The target is a bacterial ParE-like toxin domain-containing protein.

Target sequence: MISHTTDRFRKALKELPDHIQHQAKVAFELWKKNPYHPSLRFKQIHSSKPIYSVRIGRGYRAIGVQEDEVMIWFWIGSHADYDKLITQI

Starting nanobody, numbered sequentially rather than by an antibody scheme: QVQLQESGGGLVQAGGSLRLSCAASGSYLFLFDFDWDRQAPGKQRELVATIDIAGYTNYADSVKGRFTISRDNAKNTVYLQMNSLKPEDTAVYYCNAQSAVSLRSDVRYWGQGTQVTVSS

Predicted structure:
């Protein structure tokens, strides 16, 4: 599966602590090799639309939308902000 | 493709209230950020309020505490509640939207605008 990141994703990532930026890189490389690796907690988070999340370290999540064989990562943030977002989508 | 239609503008006395609506049509509208901008005659268009896909809001200093932006994703509608209106709020108000999942910077969709006139 091919993946891309949006400008807003990259800006949000840059604002996170350096160790979280590193953990995101590690998680992303793992996702490319094996998206079903247990540590990623890769799962669909919308009841009908192809919107997915992955775990970034202990307190962060990233969200993507799949179109065909492409994943577009558009959001990354804290667990608390993630919980708020998923109630809106 | 997204289409936006504003409504709810009109003439109101200073100190009064209006509620603007922005009806959106298109796909995946819950993944769009929405803004209200305004433009008074002879002035540059200015940002008034923003609401993102998570529901976080921001406001221009000139309207903080008086205006509230909100969204109803079930109805694909964004609102601007305007209270304590002043003559300086007189402008054409525009709803505009940007996809949160766009790979490219800043394709924005704009409505046609709705006139708000505040008399003293």

All structures and binding effects described here are computed predictions, and none is a measurement.

## Mutant 1: V101->P and S102->I

With V101->P and S102->I in CDR3, the binder comes out far behind the starting design in the prediction. Originally, V101 rests against target V65 and F74, while S102 grazes target T6. The mutant cannot be placed reliably, so its contacts are unknown. Proline may distort the loop, but either replacement could be responsible.

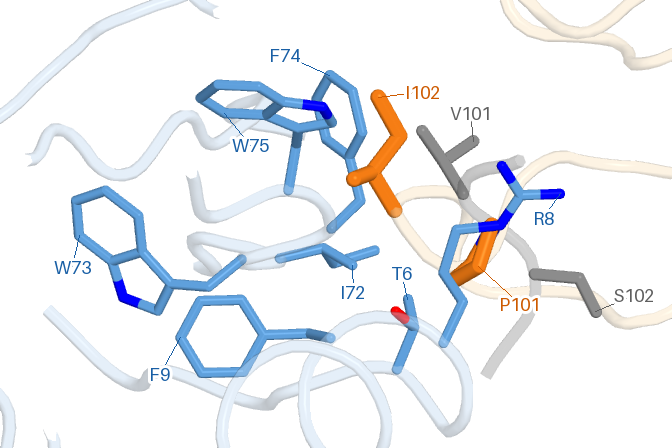
V101->P and S102->I overlaid on the earlier pose near target T6, R8 and F74, with old side chains gray, new ones orange and target residues blue. Dashes in these pictures mark polar contacts in a single prediction; the text counts only contacts that most of the models share.

## Mutant 2: G55->E and L103->F

Pairing G55->E in CDR2 with L103->F in CDR3 also lands far behind, so the starting design remains the baseline. Position 55 only swaps a faint touch on target K84 for one on Q88. F103 keeps target T6 but trades H4 for I72, and binder A100 loses target R8, suggesting that CDR3 shifts.

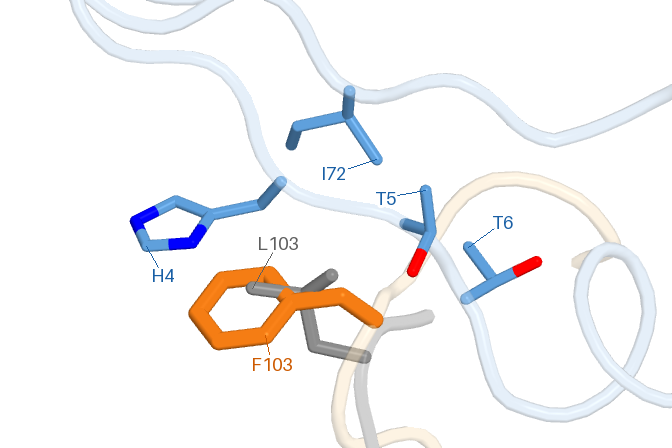
L103->F beside target H4, T6 and I72.

## Mutant 3: D33->I and V101->I

D33->I in CDR1 and V101->I come out ahead in the prediction and enter the baseline. Position 33 gives up a salt bridge to target R8 and nestles against it instead, plausible because arginine has a hydrocarbon stem. I101 offers target V65 and F74 an extra carbon.

Binder Q98 gains a hydrogen bond to target R8, and the backbones of binder L103 and S105 bond to target D7. These gains may outweigh losing A100's contact with target R8 and L103's with target H4.

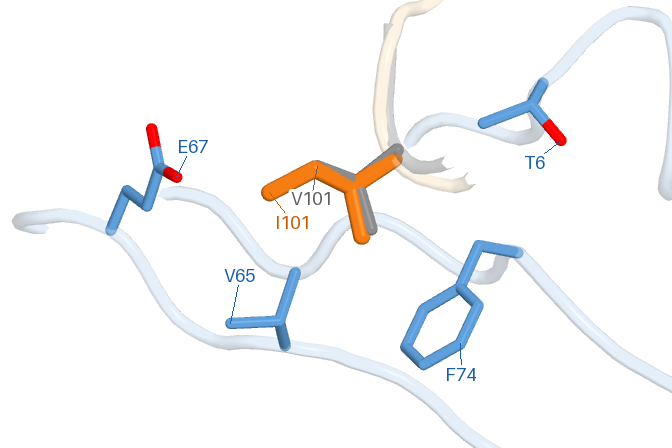
V101->I next to target V65 and F74.

## Mutant 4: Q98->S and A100->T

The CDR3 replacements Q98->S and A100->T move ahead of the baseline, and both are kept. The shorter S98 preserves the hydrogen bond to target R8. Where A100 only brushed target T6 and F74, T100 leans on that same arginine, perhaps enclosing it better. Binder Y28 also gains target V65, although I53 loses target F74 and S105 loses its bond to target D7.

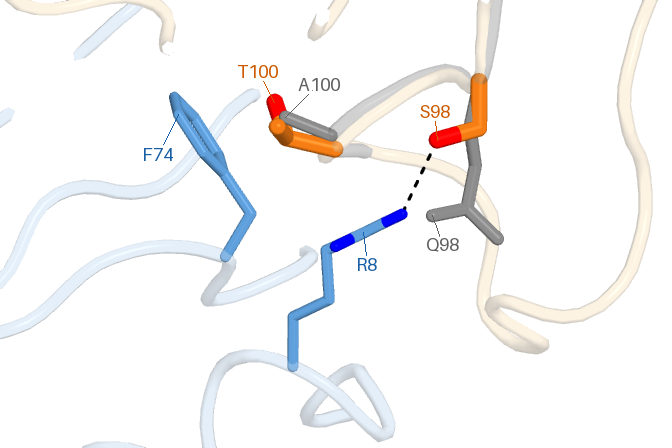
Q98->S and A100->T with target R8 and F74.

## Mutant 5: F30->P and I53->V

The prediction puts F30->P with I53->V behind the baseline. In CDR1, F30 spans target H46, I51 and I89, whereas proline reaches only I89, which binder L31 now touches too. V53 retains the contact with target L85. Lost ring coverage is a likely cost, though the replacements are not separated.

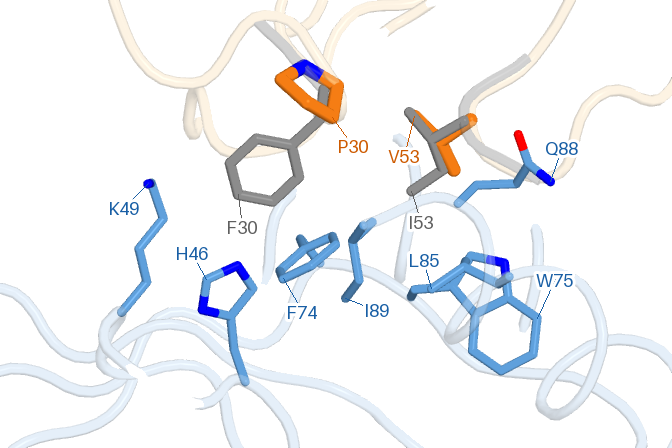
F30->P and I53->V among target H46, L85 and I89.

## Mutant 6: A54->I and S98->V

A54->I plus S98->V comes out about level, leaving the baseline unchanged. A54 contacts target L85, and isoleucine extends that to W75, D81 and K84. Valine at 98 lacks a hydroxyl and loses the hydrogen bond to target R8. A gain in CDR2 may be cancelling a loss in CDR3.

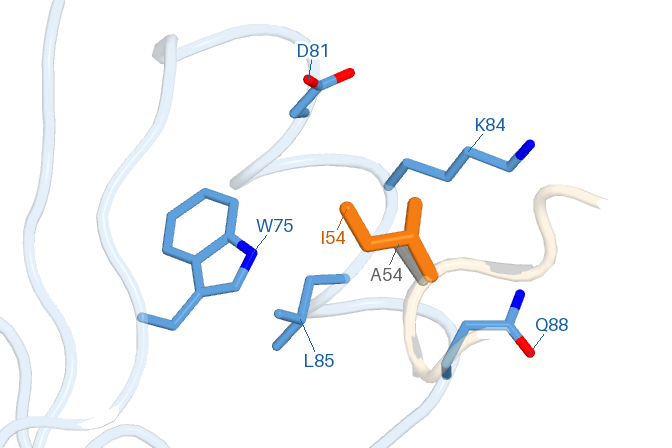
A54->I facing target W75, D81, K84 and L85.

## Mutant 7: I33->M and A54->G

Combining I33->M with A54->G leaves the binder behind in the prediction. Methionine lies against target R8 just as isoleucine does. Glycine, however, removes the methyl group resting on target L85 and only skims that helix, which suggests position 54 benefits from a side chain.

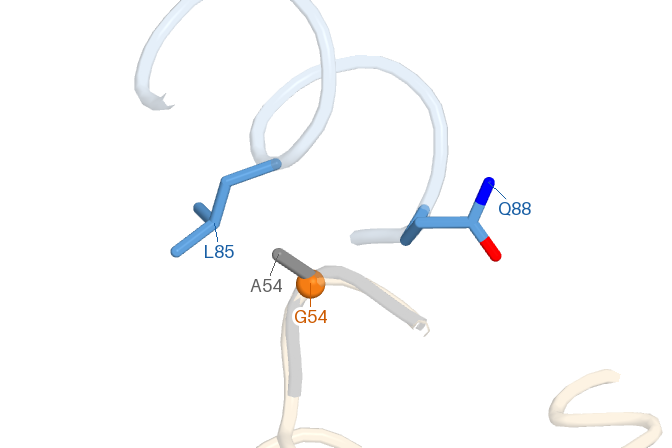
A54->G near target L85 and Q88.

## Mutant 8: S98->D and R108->Y

S98->D and R108->Y together fall behind the baseline. D98 turns the hydrogen bond with target R8 into a salt bridge, while Y108 removes a positive charge near that arginine and makes no lasting contact. Both look electrostatically helpful, so the contacts do not explain the result.

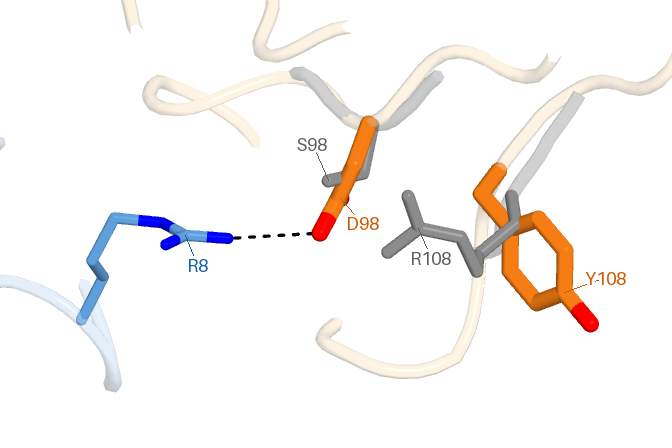
S98->D and R108->Y around target R8.

## Mutant 9: I33->T and I101->V

The mutant carrying I33->T and I101->V comes out far behind. T33 hydrogen-bonds to target R8 in place of isoleucine's nonpolar contact. V101 still meets target V65 and F74, but binder Y28 loses target V65. Both replacements shrink hydrophobic side chains, a plausible cost that the new bond apparently cannot repay.

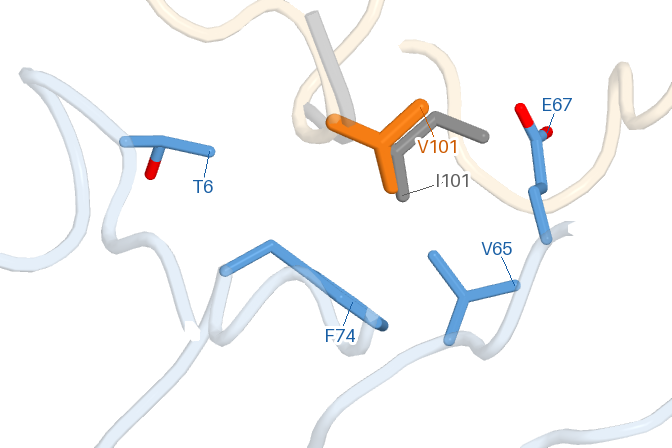
I101->V opposite target V65 and F74.

## Mutant 10: L31->W and Y56->R

L31->W with Y56->R finishes behind in the prediction. L31 touches target F74, and tryptophan adds I51, I63 and I89, but it may crowd binder F30, which loses target H46 and I51. R56 gives up tyrosine's hydrogen bond to target D81 and its contact with K84, whose positive charge may repel arginine.

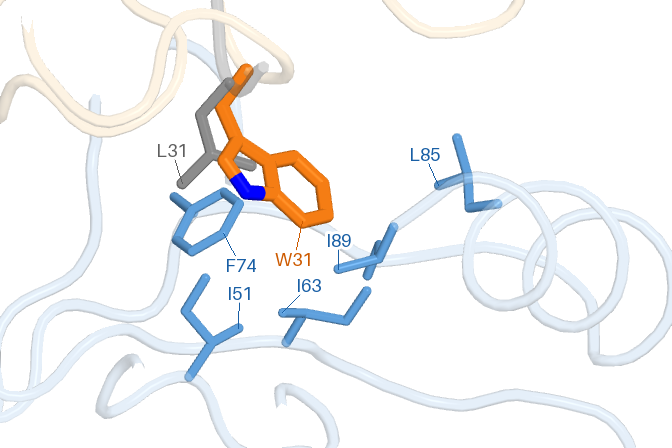
L31->W amid target I51, I63, F74 and I89.

## Mutant 11: L31->G and Y56->V

At the same positions, L31->G and Y56->V put the binder far behind. Neither new residue holds a stable contact, so 31 loses target F74 and 56 loses target D81 and K84. Binder F30 also slips off target H46 and I89. Both residues are probably too small to bridge the gap.

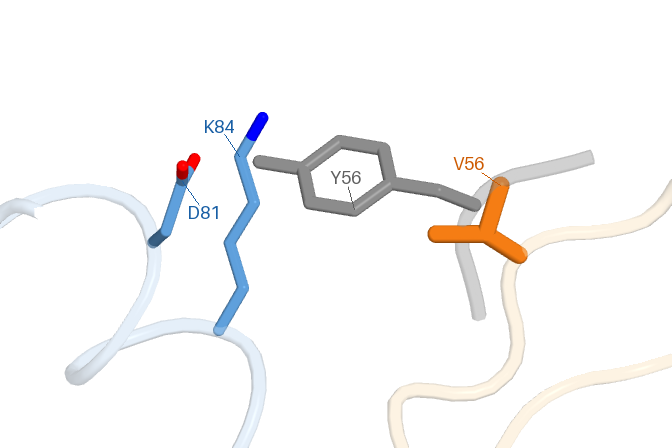
Y56->V beside target D81 and K84.

## Mutant 12: Y56->W and L103->N

Y56->W and L103->N come out behind the baseline. Tryptophan keeps target K84 but, lacking tyrosine's hydroxyl, loses the bond to D81. N103 only grazes target T5 to D7, and the backbone hydrogen bond to D7 disappears. Leucine's side chain may help position the main chain for that bond.

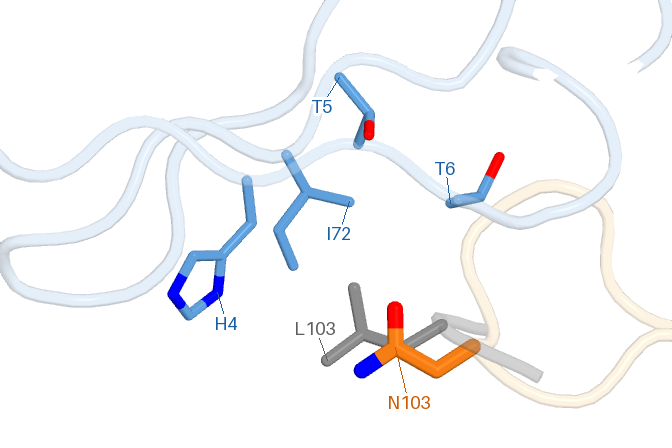
L103->N near target H4, T5 and T6.

## Mutant 13: A54->W and L103->K

The prediction places A54->W with L103->K far behind. W54 reaches beyond target L85 to W75, D81 and K84 and adds a backbone hydrogen bond with K84. Yet binder Y56 loses target D81, possibly displaced by the bulky ring. Meanwhile K103 lies against target H4 and forfeits the backbone bond to D7.

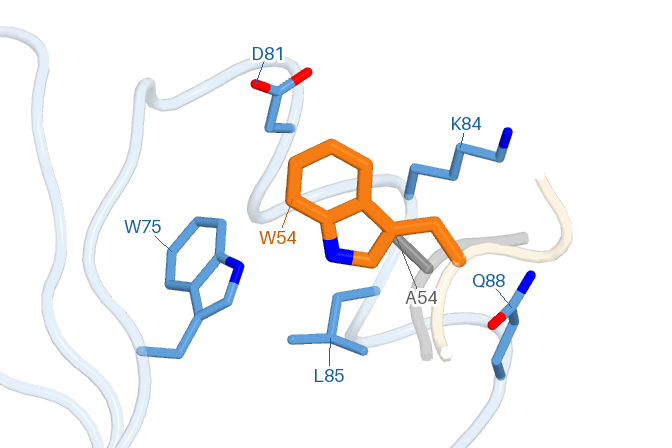
A54->W with target W75, D81, K84 and L85.

## Mutant 14: F30->G and I101->V

With F30->G and I101->V, the design drops behind the baseline. Glycine abandons target H46 and I51 and scarcely reaches I89. V101 keeps target V65 and F74, but binder Y28 loses target V65, as in mutant 9. That repetition hints that I101 helps support the neighbouring loop.

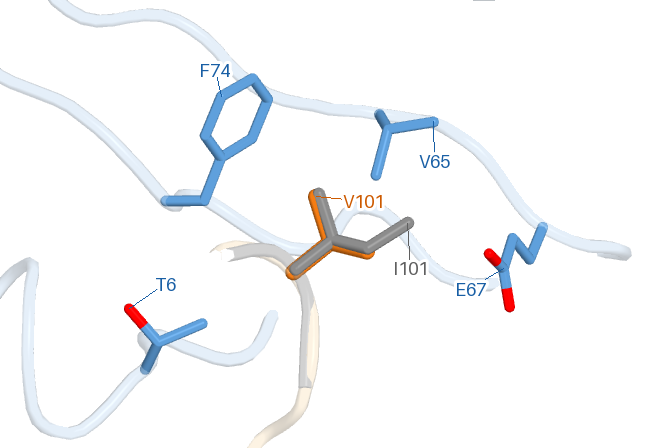
I101->V among target T6, V65, E67 and F74.

## Mutant 15: F30->A and A54->L

F30->A and A54->L roughly tie with the baseline and are not carried forward. A30 keeps target I89 but loses H46 and I51, while L54 adds target D81 and K84 to L85. Since the other mutants lacking F30 fall behind, better filling at 54 may be compensating here.

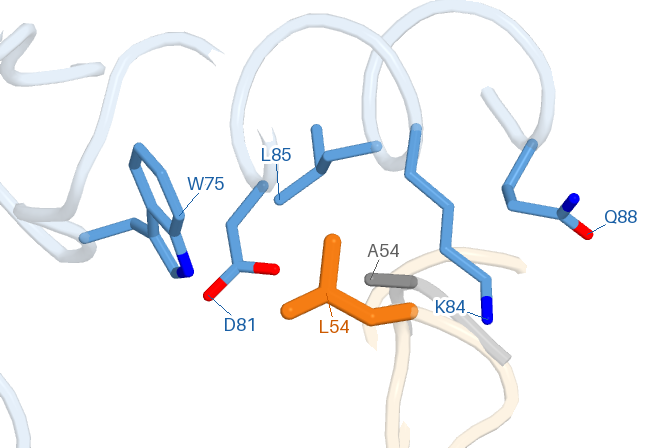
A54->L alongside target D81, K84 and L85.

## Mutant 16: Y56->W and L103->H

Y56->W, now paired with L103->H, comes out behind in the prediction. W56 again retains target K84 without bonding to D81. H103 touches target H4 but loses the backbone bond to D7. The same hydrogen bonds vanish in mutant 12, so their individual costs remain unresolved.

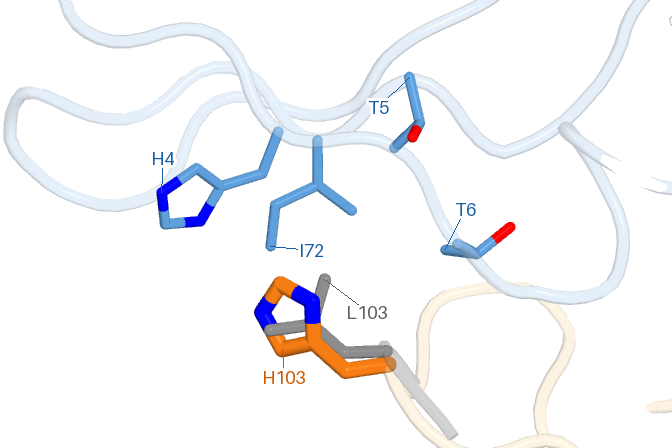
L103->H next to target H4, T5 and T6.

## Mutant 17: L29->I and A54->V

L29->I and A54->V come out ahead and become the baseline. Position 29 has no persistent target contact before or after. V54 keeps target L85 and adds W75 and K84, while binder Y56 stays bonded to target D81. Valine is the likelier contributor, though an indirect effect of I29 on CDR1 cannot be excluded.

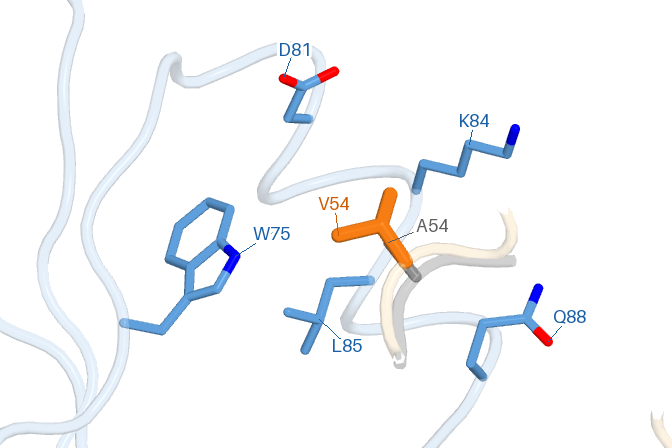
A54->V against target W75, K84 and L85.

## What the predictions favor

Mutant 17 is the best design overall, far ahead of the start in the prediction. It carries L29->I, D33->I, A54->V, Q98->S, A100->T and V101->I.

Final sequence: QVQLQESGGGLVQAGGSLRLSCAASGSYIFLFIFDWDRQAPGKQRELVATIDIVGYTNYADSVKGRFTISRDNAKNTVYLQMNSLKPEDTAVYYCNASSTISLRSDVRYWGQGTQVTVSS

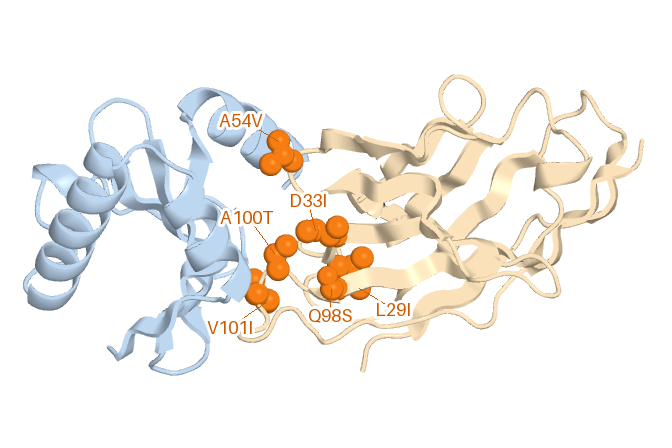
The final complex, with the target pale blue, the binder pale orange and side chains that differ from the start as orange spheres.

Because the replacements come in pairs, preferences at single positions are inferences. The predictions favor hydrophobic coverage: binder F30 over target H46, I51 and I89, L31 on target F74, and I101 on target V65 and F74. At binder position 54, a medium aliphatic side chain such as valine suits the surface around target L85.

Around target R8, they favor nonpolar I33 alongside small, hydroxyl-bearing S98 and T100 on the binder. They also favor keeping binder Y56 for its hydrogen bond to target D81, and L103 for its backbone pairing with target D7.

The changes to avoid, going by these predictions, are glycine at binder positions 30, 31 or 54, proline at 30 or 101, and tryptophans that gain contacts at a neighbour's expense. An acidic residue facing target R8 should not be assumed to improve predicted binding just because it forms a salt bridge.